The difficulty with this site is that it asks for two kinds of chemistry at once. One target helix offers a greasy strip (Ile55, Met56, Ile60, Met63) broken up by polar Gln59 and acidic Glu57. Around it the charge changes sign: Arg66, Arg67 and Arg72 are basic, while Asp40, Asp42 and Glu74 are acidic. A binder has to cover the strip and still put the right charge beside each neighbor.

The target is a bacterial nucleotidyltransferase domain-containing protein, and the binder is a small helical protein. Everything below, structures and outcomes alike, is computed by a structure prediction model; none of it has been tested at the bench.

Target sequence: MDQREAIIIAQQYVDLVNQIYPVKQAFLFGSFAKGNSHLDSDIDIALVLDRSEDIMEKQIAMMKLRRNIDLRIEPHPFIVQDFQSSNPVAHEIMKYGIEIGKVAA

Starting binder: MRELTEEERRDLRQIVRLFRRKLRELIEALRRGRISIRAAREYHEKIKRYMRKHLGDLDPEVYERVIRELDRKFREAVRRRQ

The predicted pose of the binder on its target:
């Protein structure tokens, strides 16, 4: 699977998640975004959400939703307040990730 | 205990990986002084509650093994902070 295919999968997944949890921004990151993926690589997707209530529960629910799209997906939810350049993880994602557009936005 | 499907086993592995990552991030925040020991203990207990909810009935043996691993690592991190 190449980066273009990973982006298509990520788009399908983000659209599905957005129907349940409003997504402010989404990014493909990790090995597929860098172009150094291998056979066992996860499809790492950052999902920036408005609300912080039960973020861990939402992450687990998001993992279960991948069954409808692709089991290699690994969702990483963030709240907007934490997804800023002052957060080193968010900074890396914003710098090297590929933003995934929201069709239903 | 019923036998898990391959899909359920992949989900189990990814959930375990998620909680291991959450603990690693917590330990790093503790080491850098970004979180107090009290707040870190509360977050660690929250991690364990979610693990029990999502792994405890699905695969109790994996749950028990992972819980022991995470507790050990967390206690080591607290000890080093003190």
């Amino acid at each position: 699977m190449d980066q273009r295919e990973a982006i298509i999968i990520a788009q399908q997944y983000v659209d599905l998640v957005n129907q349940i949890y409003p997504v402010k921004q989404a990014f493909l990151f990790g090995s597929f975004a860098k172009g150094n993926s291998h056979l066992d690589s996860d499809i790492d997707i950052a999902l920036v959400l408005d609300r912080s209530e039960d973020i861990m529960e939402k992450q687990i629910a998001m993992m279960k939703l991948r069954r409808n799209i692709d089991l290699r997906i690994e969702p990483h939810p963030f709240i907007v307040q934490d997804f800023q350049s002052s957060n080193p993880v968010a900074h890396e994602i914003m710098k090297y990730g590929i933003e995934i557009g929201k069709v239903a936005a | 205990m019923r036998e898990l499907t391959e899909e359920e086993r992949r989900d189990l592995r990814q959930i375990v990986r998620l909680f291991r990552r959450k603990l690693r991030e917590l330990i790093e925040a503790l080491r850098r002084g970004r979180i107090s020991i009290r707040a870190a203990r509360e977050y660690h207990e929250k991690i364990k509650r979610y693990m029990r909810k999502h792994l405890g009935d699905l695969d109790p043996e994996v749950y028990e093994r992972v819980i022991r691993e995470l507790d050990r690592k967390f206690r080591e991190a607290v000890r080093r902070r003190q």

In the starting model, helix 1 of the binder supplies most of the charged contacts, and helix 2 rests on Met56, Glu57 and Ile60. Each variant below is built on the current lead, which at first is this starting design.

## Variant 1: R21K + Y43F

Binder Arg21, on helix 1, forms a salt bridge with target Glu74. Tyr43, on helix 2, rests against target Met56. The swaps keep the positive charge at 21 and remove the hydroxyl at 43.

As a result of R21K + Y43F, predicted affinity toward the target is neither gained nor lost, so the current lead stays. Lys21 still pairs with Glu74, as its retained charge would suggest. Phe43 no longer has a lasting contact with Met56, yet the prediction hardly registers it.

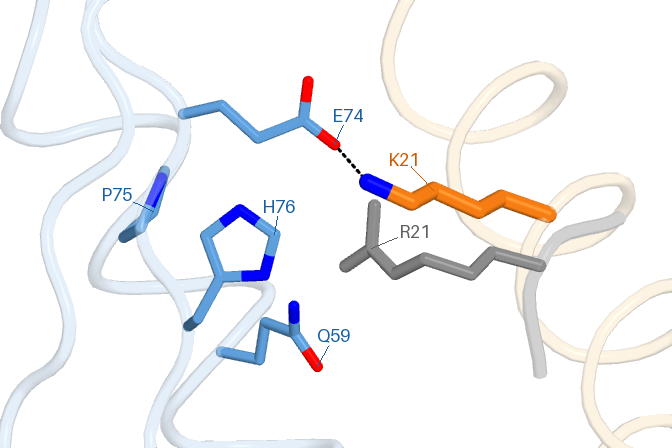
Close-up of R21K, with the old side chain in gray, the new one in orange and target residues Gln59, Glu74, Pro75 and His76 in blue. The close-ups each come from a single predicted structure, whose polar contacts are dashed; the text counts only contacts that most of the models share.

## Variant 2: D11R + F19W

Both positions are on helix 1. Asp11 makes a salt bridge with target Arg67, and Phe19 sits against target Ile60. The swaps reverse the charge at 11 and enlarge the aromatic ring at 19.

Next to the current lead, the D11R + F19W variant is predicted to bind the target worse, and it is dropped. The model doesn't settle on a placement, so there are no new contacts to read. A likely contributor is Arg11 facing a basic patch where an acid used to be, though F19W can't be ruled out.

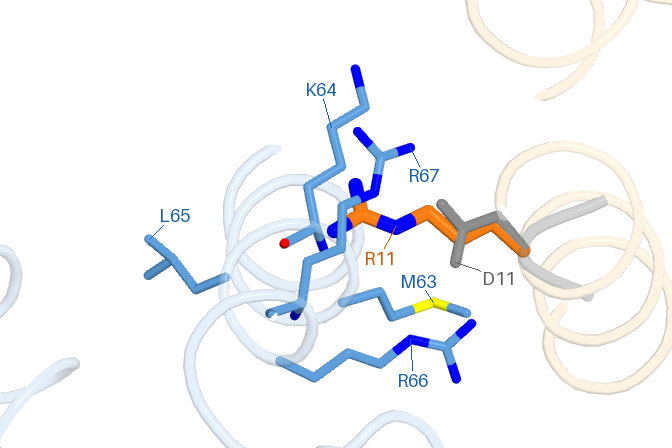
Close-up of D11R, laid onto the earlier design's pose, with target residues Met63, Lys64, Leu65, Arg66 and Arg67.

## Variant 3: I15L + L18M

These are two greasy-for-greasy swaps on helix 1. Ile15 has no lasting contact with the target, while Leu18 lies against target Gln59.

Predicted binding by the I15L + L18M variant surpasses that of the current lead, so both swaps carry forward. Leu15 now reaches Ile60 and Met63, and Met18 covers Gln59, Ile60 and Met63. Lys22 also gains contact with Met56, while Phe19 lets go of Ile60. The probable reason is more nonpolar surface buried along the strip, but the pair was tried together and the credit can't be divided.

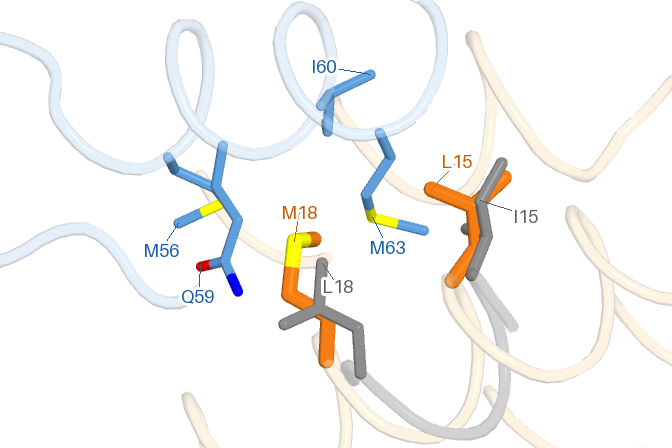
Close-up of I15L and L18M, with target residues Met56, Gln59, Ile60 and Met63.

## Variant 4: E7R + I47V

Glu7, near the start of helix 1, lies along target Arg67 and forms a salt bridge with it. Ile47, on helix 2, just brushes target Met56. One swap reverses a charge; the other trims a greasy side chain.

In this model, E7R + I47V appears to leave the binder worse at binding the target, and the current lead stays. Arg7 has no lasting contact, whereas Val47 does rest on Met56. Losing the attraction between Glu7 and Arg67 is the plausible cause, although the two swaps aren't separated here.

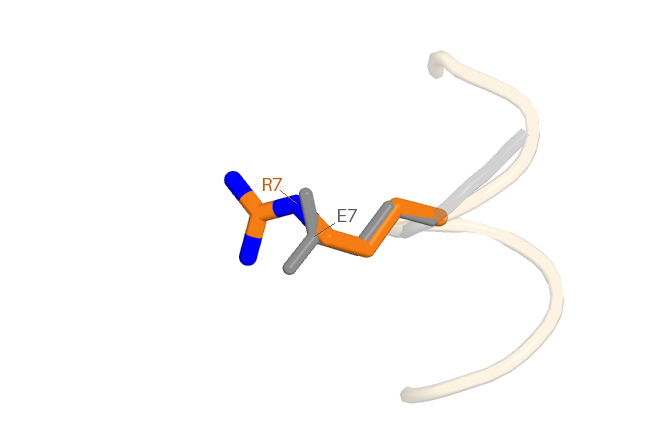
Close-up of E7R, with the old binder laid onto the new pose; no target residue is close enough to be drawn.

## Variant 5: K22Y

This is a single swap in the middle of helix 1. Lys22 rests on target Met56 and hydrogen-bonds to target Gln59.

K22Y strengthens predicted binding to the target, and by a large margin, so it becomes part of the current lead. Tyr22 keeps the hydrogen bond to Gln59 and covers Ile55 as well as Met56. Elsewhere, Arg10 gains a salt bridge with Asp42 and contact with Arg72, and Ile47 settles on Met56, while Leu15 gives up Ile60. An aromatic ring with a polar end probably suits this mixed spot better than a charged chain does.

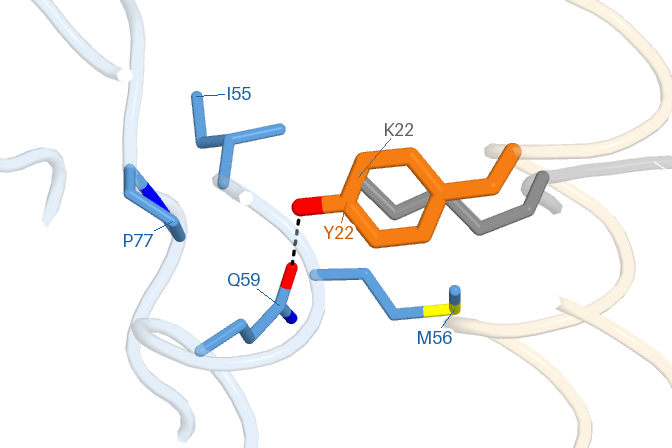
Close-up of K22Y, with target residues Ile55, Met56, Gln59 and Pro77.

## Variant 6: R13F + M18L

Arg13, on helix 1, has no lasting contact with the target. Met18 lies across target Met56, Gln59 and Ile60. The swaps put an aromatic at 13 and return 18 to the leucine of the starting design.

As a result of R13F + M18L, much of the predicted affinity toward the target is lost, and the variant is set aside. Phe13 still touches nothing steadily, and Leu18 keeps only Gln59. Glu7 loses Leu71, and Arg10 loses both Asp42 and Arg72, despite new contacts from Leu15 to Ile60 and Lys53 to Glu57. The reduced cover at 18 may matter, but R13F could be just as responsible.

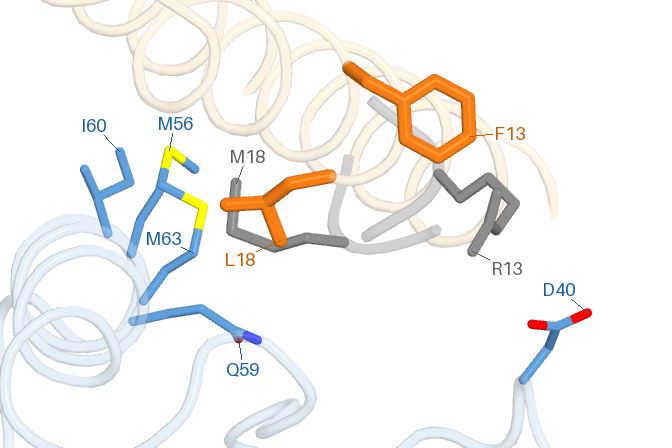
Close-up of R13F and M18L, with target residues Asp40, Met56, Gln59, Ile60 and Met63.

## Variant 7: K46Y + Y50K

Both positions are on helix 2. Lys46 forms a salt bridge with target Asp54 and rests on Met56. Tyr50 covers Met56, Glu57 and Ile60 and hydrogen-bonds to Glu57. The swaps exchange the two residue types.

Next to the current lead, the K46Y + Y50K variant is predicted to bind the target far worse, so neither swap is kept. Tyr46 hydrogen-bonds to Asp54 and still touches Met56. Lys50 gains a salt bridge with Glu57 but leaves Ile60, and Tyr22 loses Ile55. The added charge pairing at 50 apparently doesn't make up for the lost greasy contact.

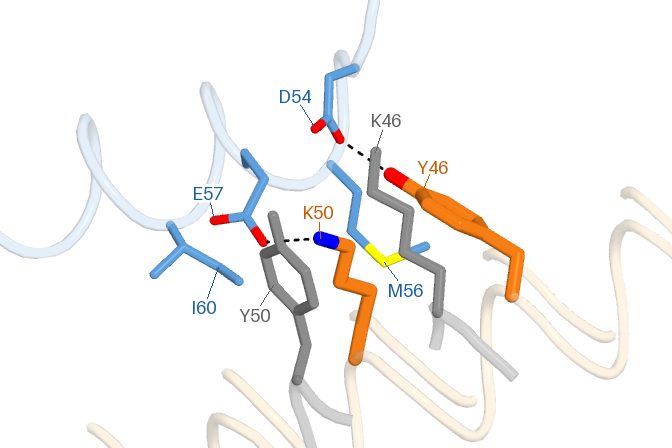
Close-up of K46Y and Y50K, with target residues Asp54, Met56, Glu57 and Ile60.

## Variant 8: F19L + R21Q

On helix 1, Phe19 now rests on target Met56, and Arg21 grazes Gln59, His76, Pro77 and Phe78. The swaps remove an aromatic ring at 19 and a positive charge at 21.

Predicted binding by the F19L + R21Q variant trails that of the current lead by a wide margin, and the lead stays. No dependable placement comes out of the model, so the contacts can't say which swap does the harm. Loss of the ring over Met56 is one possibility.

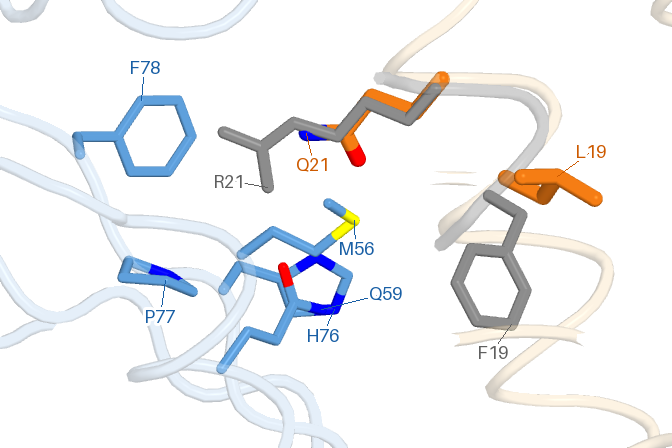
Close-up of F19L and R21Q, laid onto the earlier design's pose, with target residues Met56, Gln59, His76, Pro77 and Phe78.

## Variant 9: H54Y + V66L

His54, at the end of helix 2, sits against target Ile60. Val66 is on helix 3, away from the target.

In this model, H54Y + V66L appears to leave the binder better at binding the target, and both swaps join the current lead. Tyr54 still sits against Ile60, and Leu66 still touches nothing on the target. The listed contacts therefore don't explain the gain, nor do they show which swap provides it.

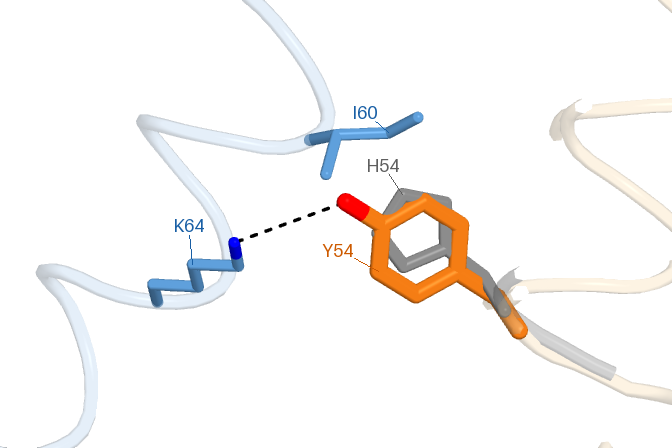
Close-up of H54Y, with target residues Ile60 and Lys64.

## Variant 10: L26N + Y50K

Leu26, on helix 1, has no lasting target contact. Tyr50, on helix 2, again covers Met56, Glu57 and Ile60 and hydrogen-bonds to Glu57. Both swaps replace a largely nonpolar side chain with a more polar one.

L26N + Y50K greatly weakens predicted binding to the target, and the variant goes no further. The model gives no trustworthy placement. Giving up the aromatic cover at 50 is a reasonable suspect, since Y50K also appears in an earlier weak variant, but each time it had a partner.

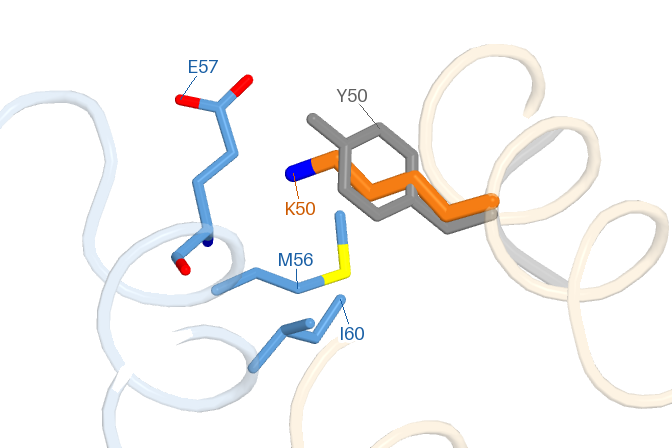
Close-up of Y50K, laid onto the earlier design's pose, with target residues Met56, Glu57 and Ile60.

## Variant 11: M18S + K46Y

Met18, on helix 1, covers target Met56, Gln59 and Ile60. Lys46, on helix 2, rests on Met56 and Glu57 and now forms its salt bridge with Glu57.

As a result of M18S + K46Y, predicted affinity toward the target is lost, and heavily; the current lead is unchanged. The binder's placement is again unreliable. Serine is small and polar, so it would be expected to leave the greasy strip exposed, while K46Y gives up a positive charge beside an acid. Either could contribute.

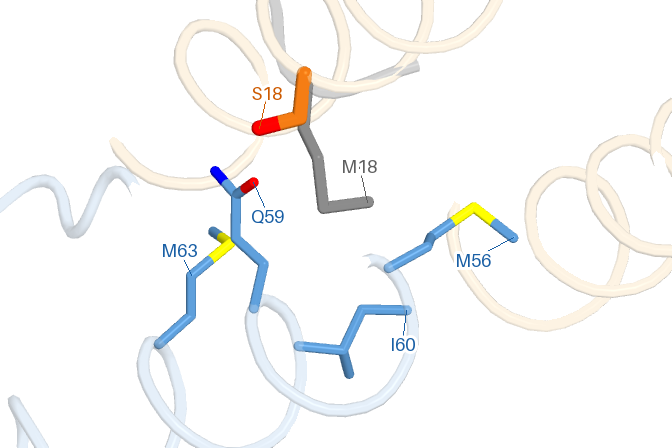
Close-up of M18S, laid onto the earlier design's pose, with target residues Met56, Gln59, Ile60 and Met63.

## Variant 12: M18L + Y22K

Two neighbors on helix 1 change back to their starting residues. Met18 covers target Met56, Gln59 and Ile60. Tyr22 covers Ile55, Met56 and Gln59 and hydrogen-bonds to Gln59.

Next to the current lead, the M18L + Y22K variant is predicted to bind the target far worse, and it is discarded. Leu18 keeps Gln59 and Ile60, but Lys22 keeps only Met56. Arg13 gains a salt bridge with Asp42, while Gln14 loses its hydrogen bond there and Arg21 loses one to the backbone of Pro77. Less cover over the strip is the likely reason.

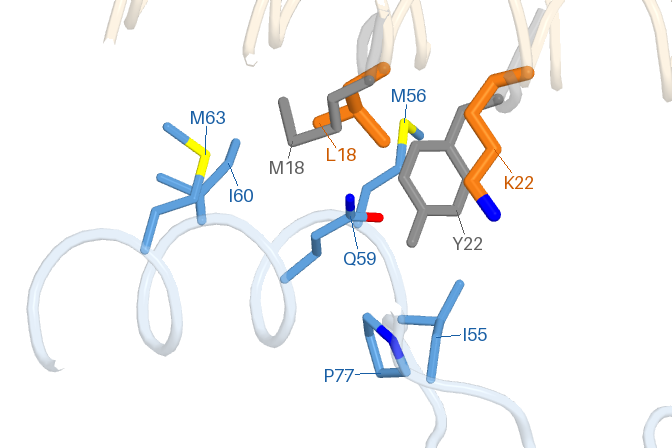
Close-up of M18L and Y22K, with target residues Ile55, Met56, Gln59, Ile60, Met63 and Pro77.

## Variant 13: I47L

This single swap on helix 2 changes the shape of a greasy side chain without changing its character. Ile47 rests on target Met56.

Predicted binding by the I47L variant trails that of the current lead, so isoleucine stays. Leu47 rests on Met56 too, and no other contact changes. The contacts offer no explanation.

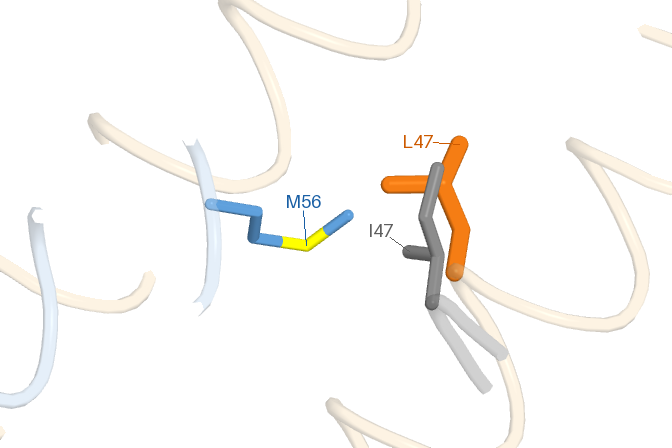
Close-up of I47L, with target residue Met56.

## Variant 14: R21Q + Y22H

On helix 1, Arg21 hydrogen-bonds to the backbone of target Pro77. Tyr22 covers Ile55, Met56 and Gln59 and hydrogen-bonds to Gln59.

In this model, R21Q + Y22H appears to leave the binder worse at binding the target, and the lead is retained. Gln21 makes no lasting contact. His22 keeps Met56 and the Gln59 hydrogen bond but loses Ile55, and Gln14 drops its hydrogen bond to Asp42. The smaller ring at 22 probably covers less of the strip, though R21Q may share the blame.

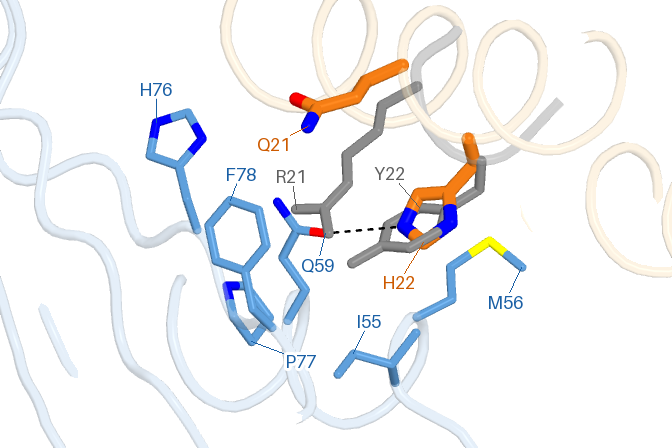
Close-up of R21Q and Y22H, with target residues Ile55, Met56, Gln59, His76, Pro77 and Phe78.

## Variant 15: Q14H + F19Y

Gln14, on helix 1, hydrogen-bonds to target Asp42, Arg66 and the backbone of Ile73, and lies against Glu74. Phe19 rests on Met56.

Q14H + F19Y severely weakens predicted binding to the target, and neither swap is carried on. The whole binder shifts. His14 keeps Arg66 and touches Met63 but loses the rest, while Tyr19 stays on Met56. Arg10 loses Asp42 and Arg72, and Glu7 loses Leu71; new contacts from Met18 and Tyr22 to His76, and from Arg21 to Asp44, don't compensate. Histidine may be a poor stand-in for glutamine's several polar contacts, but F19Y isn't cleared.

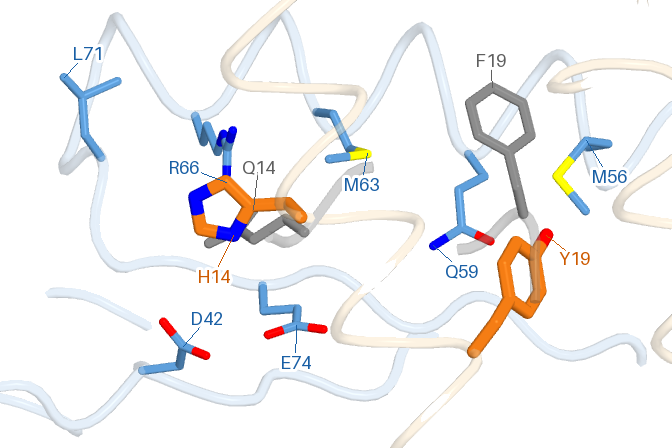
Close-up of Q14H and F19Y, with target residues Asp42, Met56, Gln59, Met63, Arg66, Leu71 and Glu74.

## Variant 16: M1P + I67L

Met1, in the loop at the front of the chain, and Ile67, on helix 3, both lack lasting target contacts.

As a result of M1P + I67L, predicted affinity toward the target is neither gained nor lost, and the current lead stands. Pro1 and Leu67 also stay clear of the target. Arg21 picks up contact with Phe78, with no visible benefit. The result fits two swaps made outside the interface.

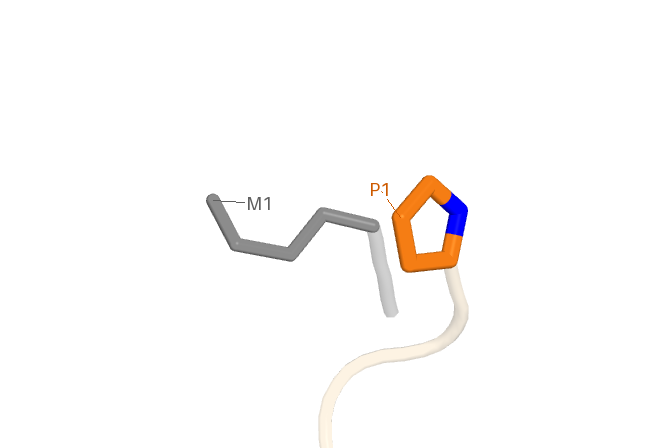
Close-up of M1P; no target residue is close enough to be drawn.

## Variant 17: E7R + R17I

Both positions are on helix 1. Glu7 now lies against target Leu71, and Arg17 forms salt bridges with Asp42 and Glu74.

Next to the current lead, the E7R + R17I variant is predicted to bind the target far worse, so it is rejected. Arg7 touches Leu71 and Arg67, putting two positive charges close together. Ile17 merely skims Glu74, and Gln14 loses its hydrogen bond to Asp42. Both swaps probably hurt by mismatching charge, in unknown proportion.

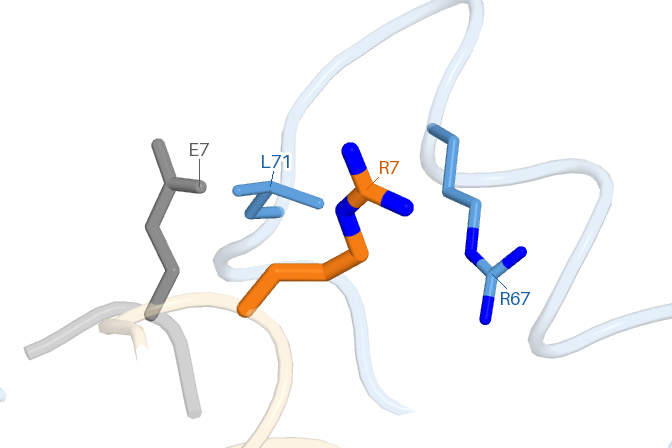
Close-up of E7R, with target residues Arg67 and Leu71.

## What this target wants from a binder

The overall best is the lead that emerged from H54Y + V66L. It carries I15L, L18M, K22Y, H54Y and V66L, and is predicted to bind far better than the starting design.

Final binder: MRELTEEERRDLRQLVRMFRRYLRELIEALRRGRISIRAAREYHEKIKRYMRKYLGDLDPEVYERLIRELDRKFREAVRRRQ

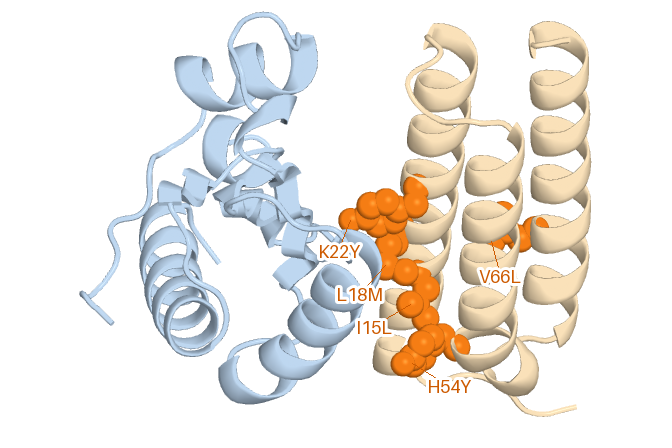
The whole final complex, with the target in pale blue, the binder in pale orange and the side chains that differ from the start as orange spheres.

The predictions favor a greasy, partly aromatic center. Position 22 has the clearest evidence: tyrosine alone brings a large gain over lysine, and variants with lysine or histidine there fare worse, though in company. It covers Ile55 and Met56 while hydrogen-bonding to Gln59. Position 18 seems to want methionine, and position 50 tyrosine, but every test of them included another swap. Phenylalanine at 19 looks worth keeping on the same terms. At 47, isoleucine is preferred to leucine even though the contacts look alike.

Around that center, charge should oppose charge. Arg10 and Arg17 suit the acidic side formed by Asp42 and Glu74. Glu7 and Asp11 suit the basic side around Arg66 and Arg67, and arginine at either position accompanies weaker predicted binding. Gln14 links Asp42, Arg66 and Ile73, so it is best left alone. Lys46 pairs with Glu57, and both variants that replace it do badly, again with partners.

The things to avoid, then, are small or polar side chains over the strip, a lone charge where an aromatic ring gives cover, and basic residues facing the target's arginines. Swaps away from the interface, such as M1P + I67L, are predicted to change little, though V66L, untested on its own, leaves that rule open.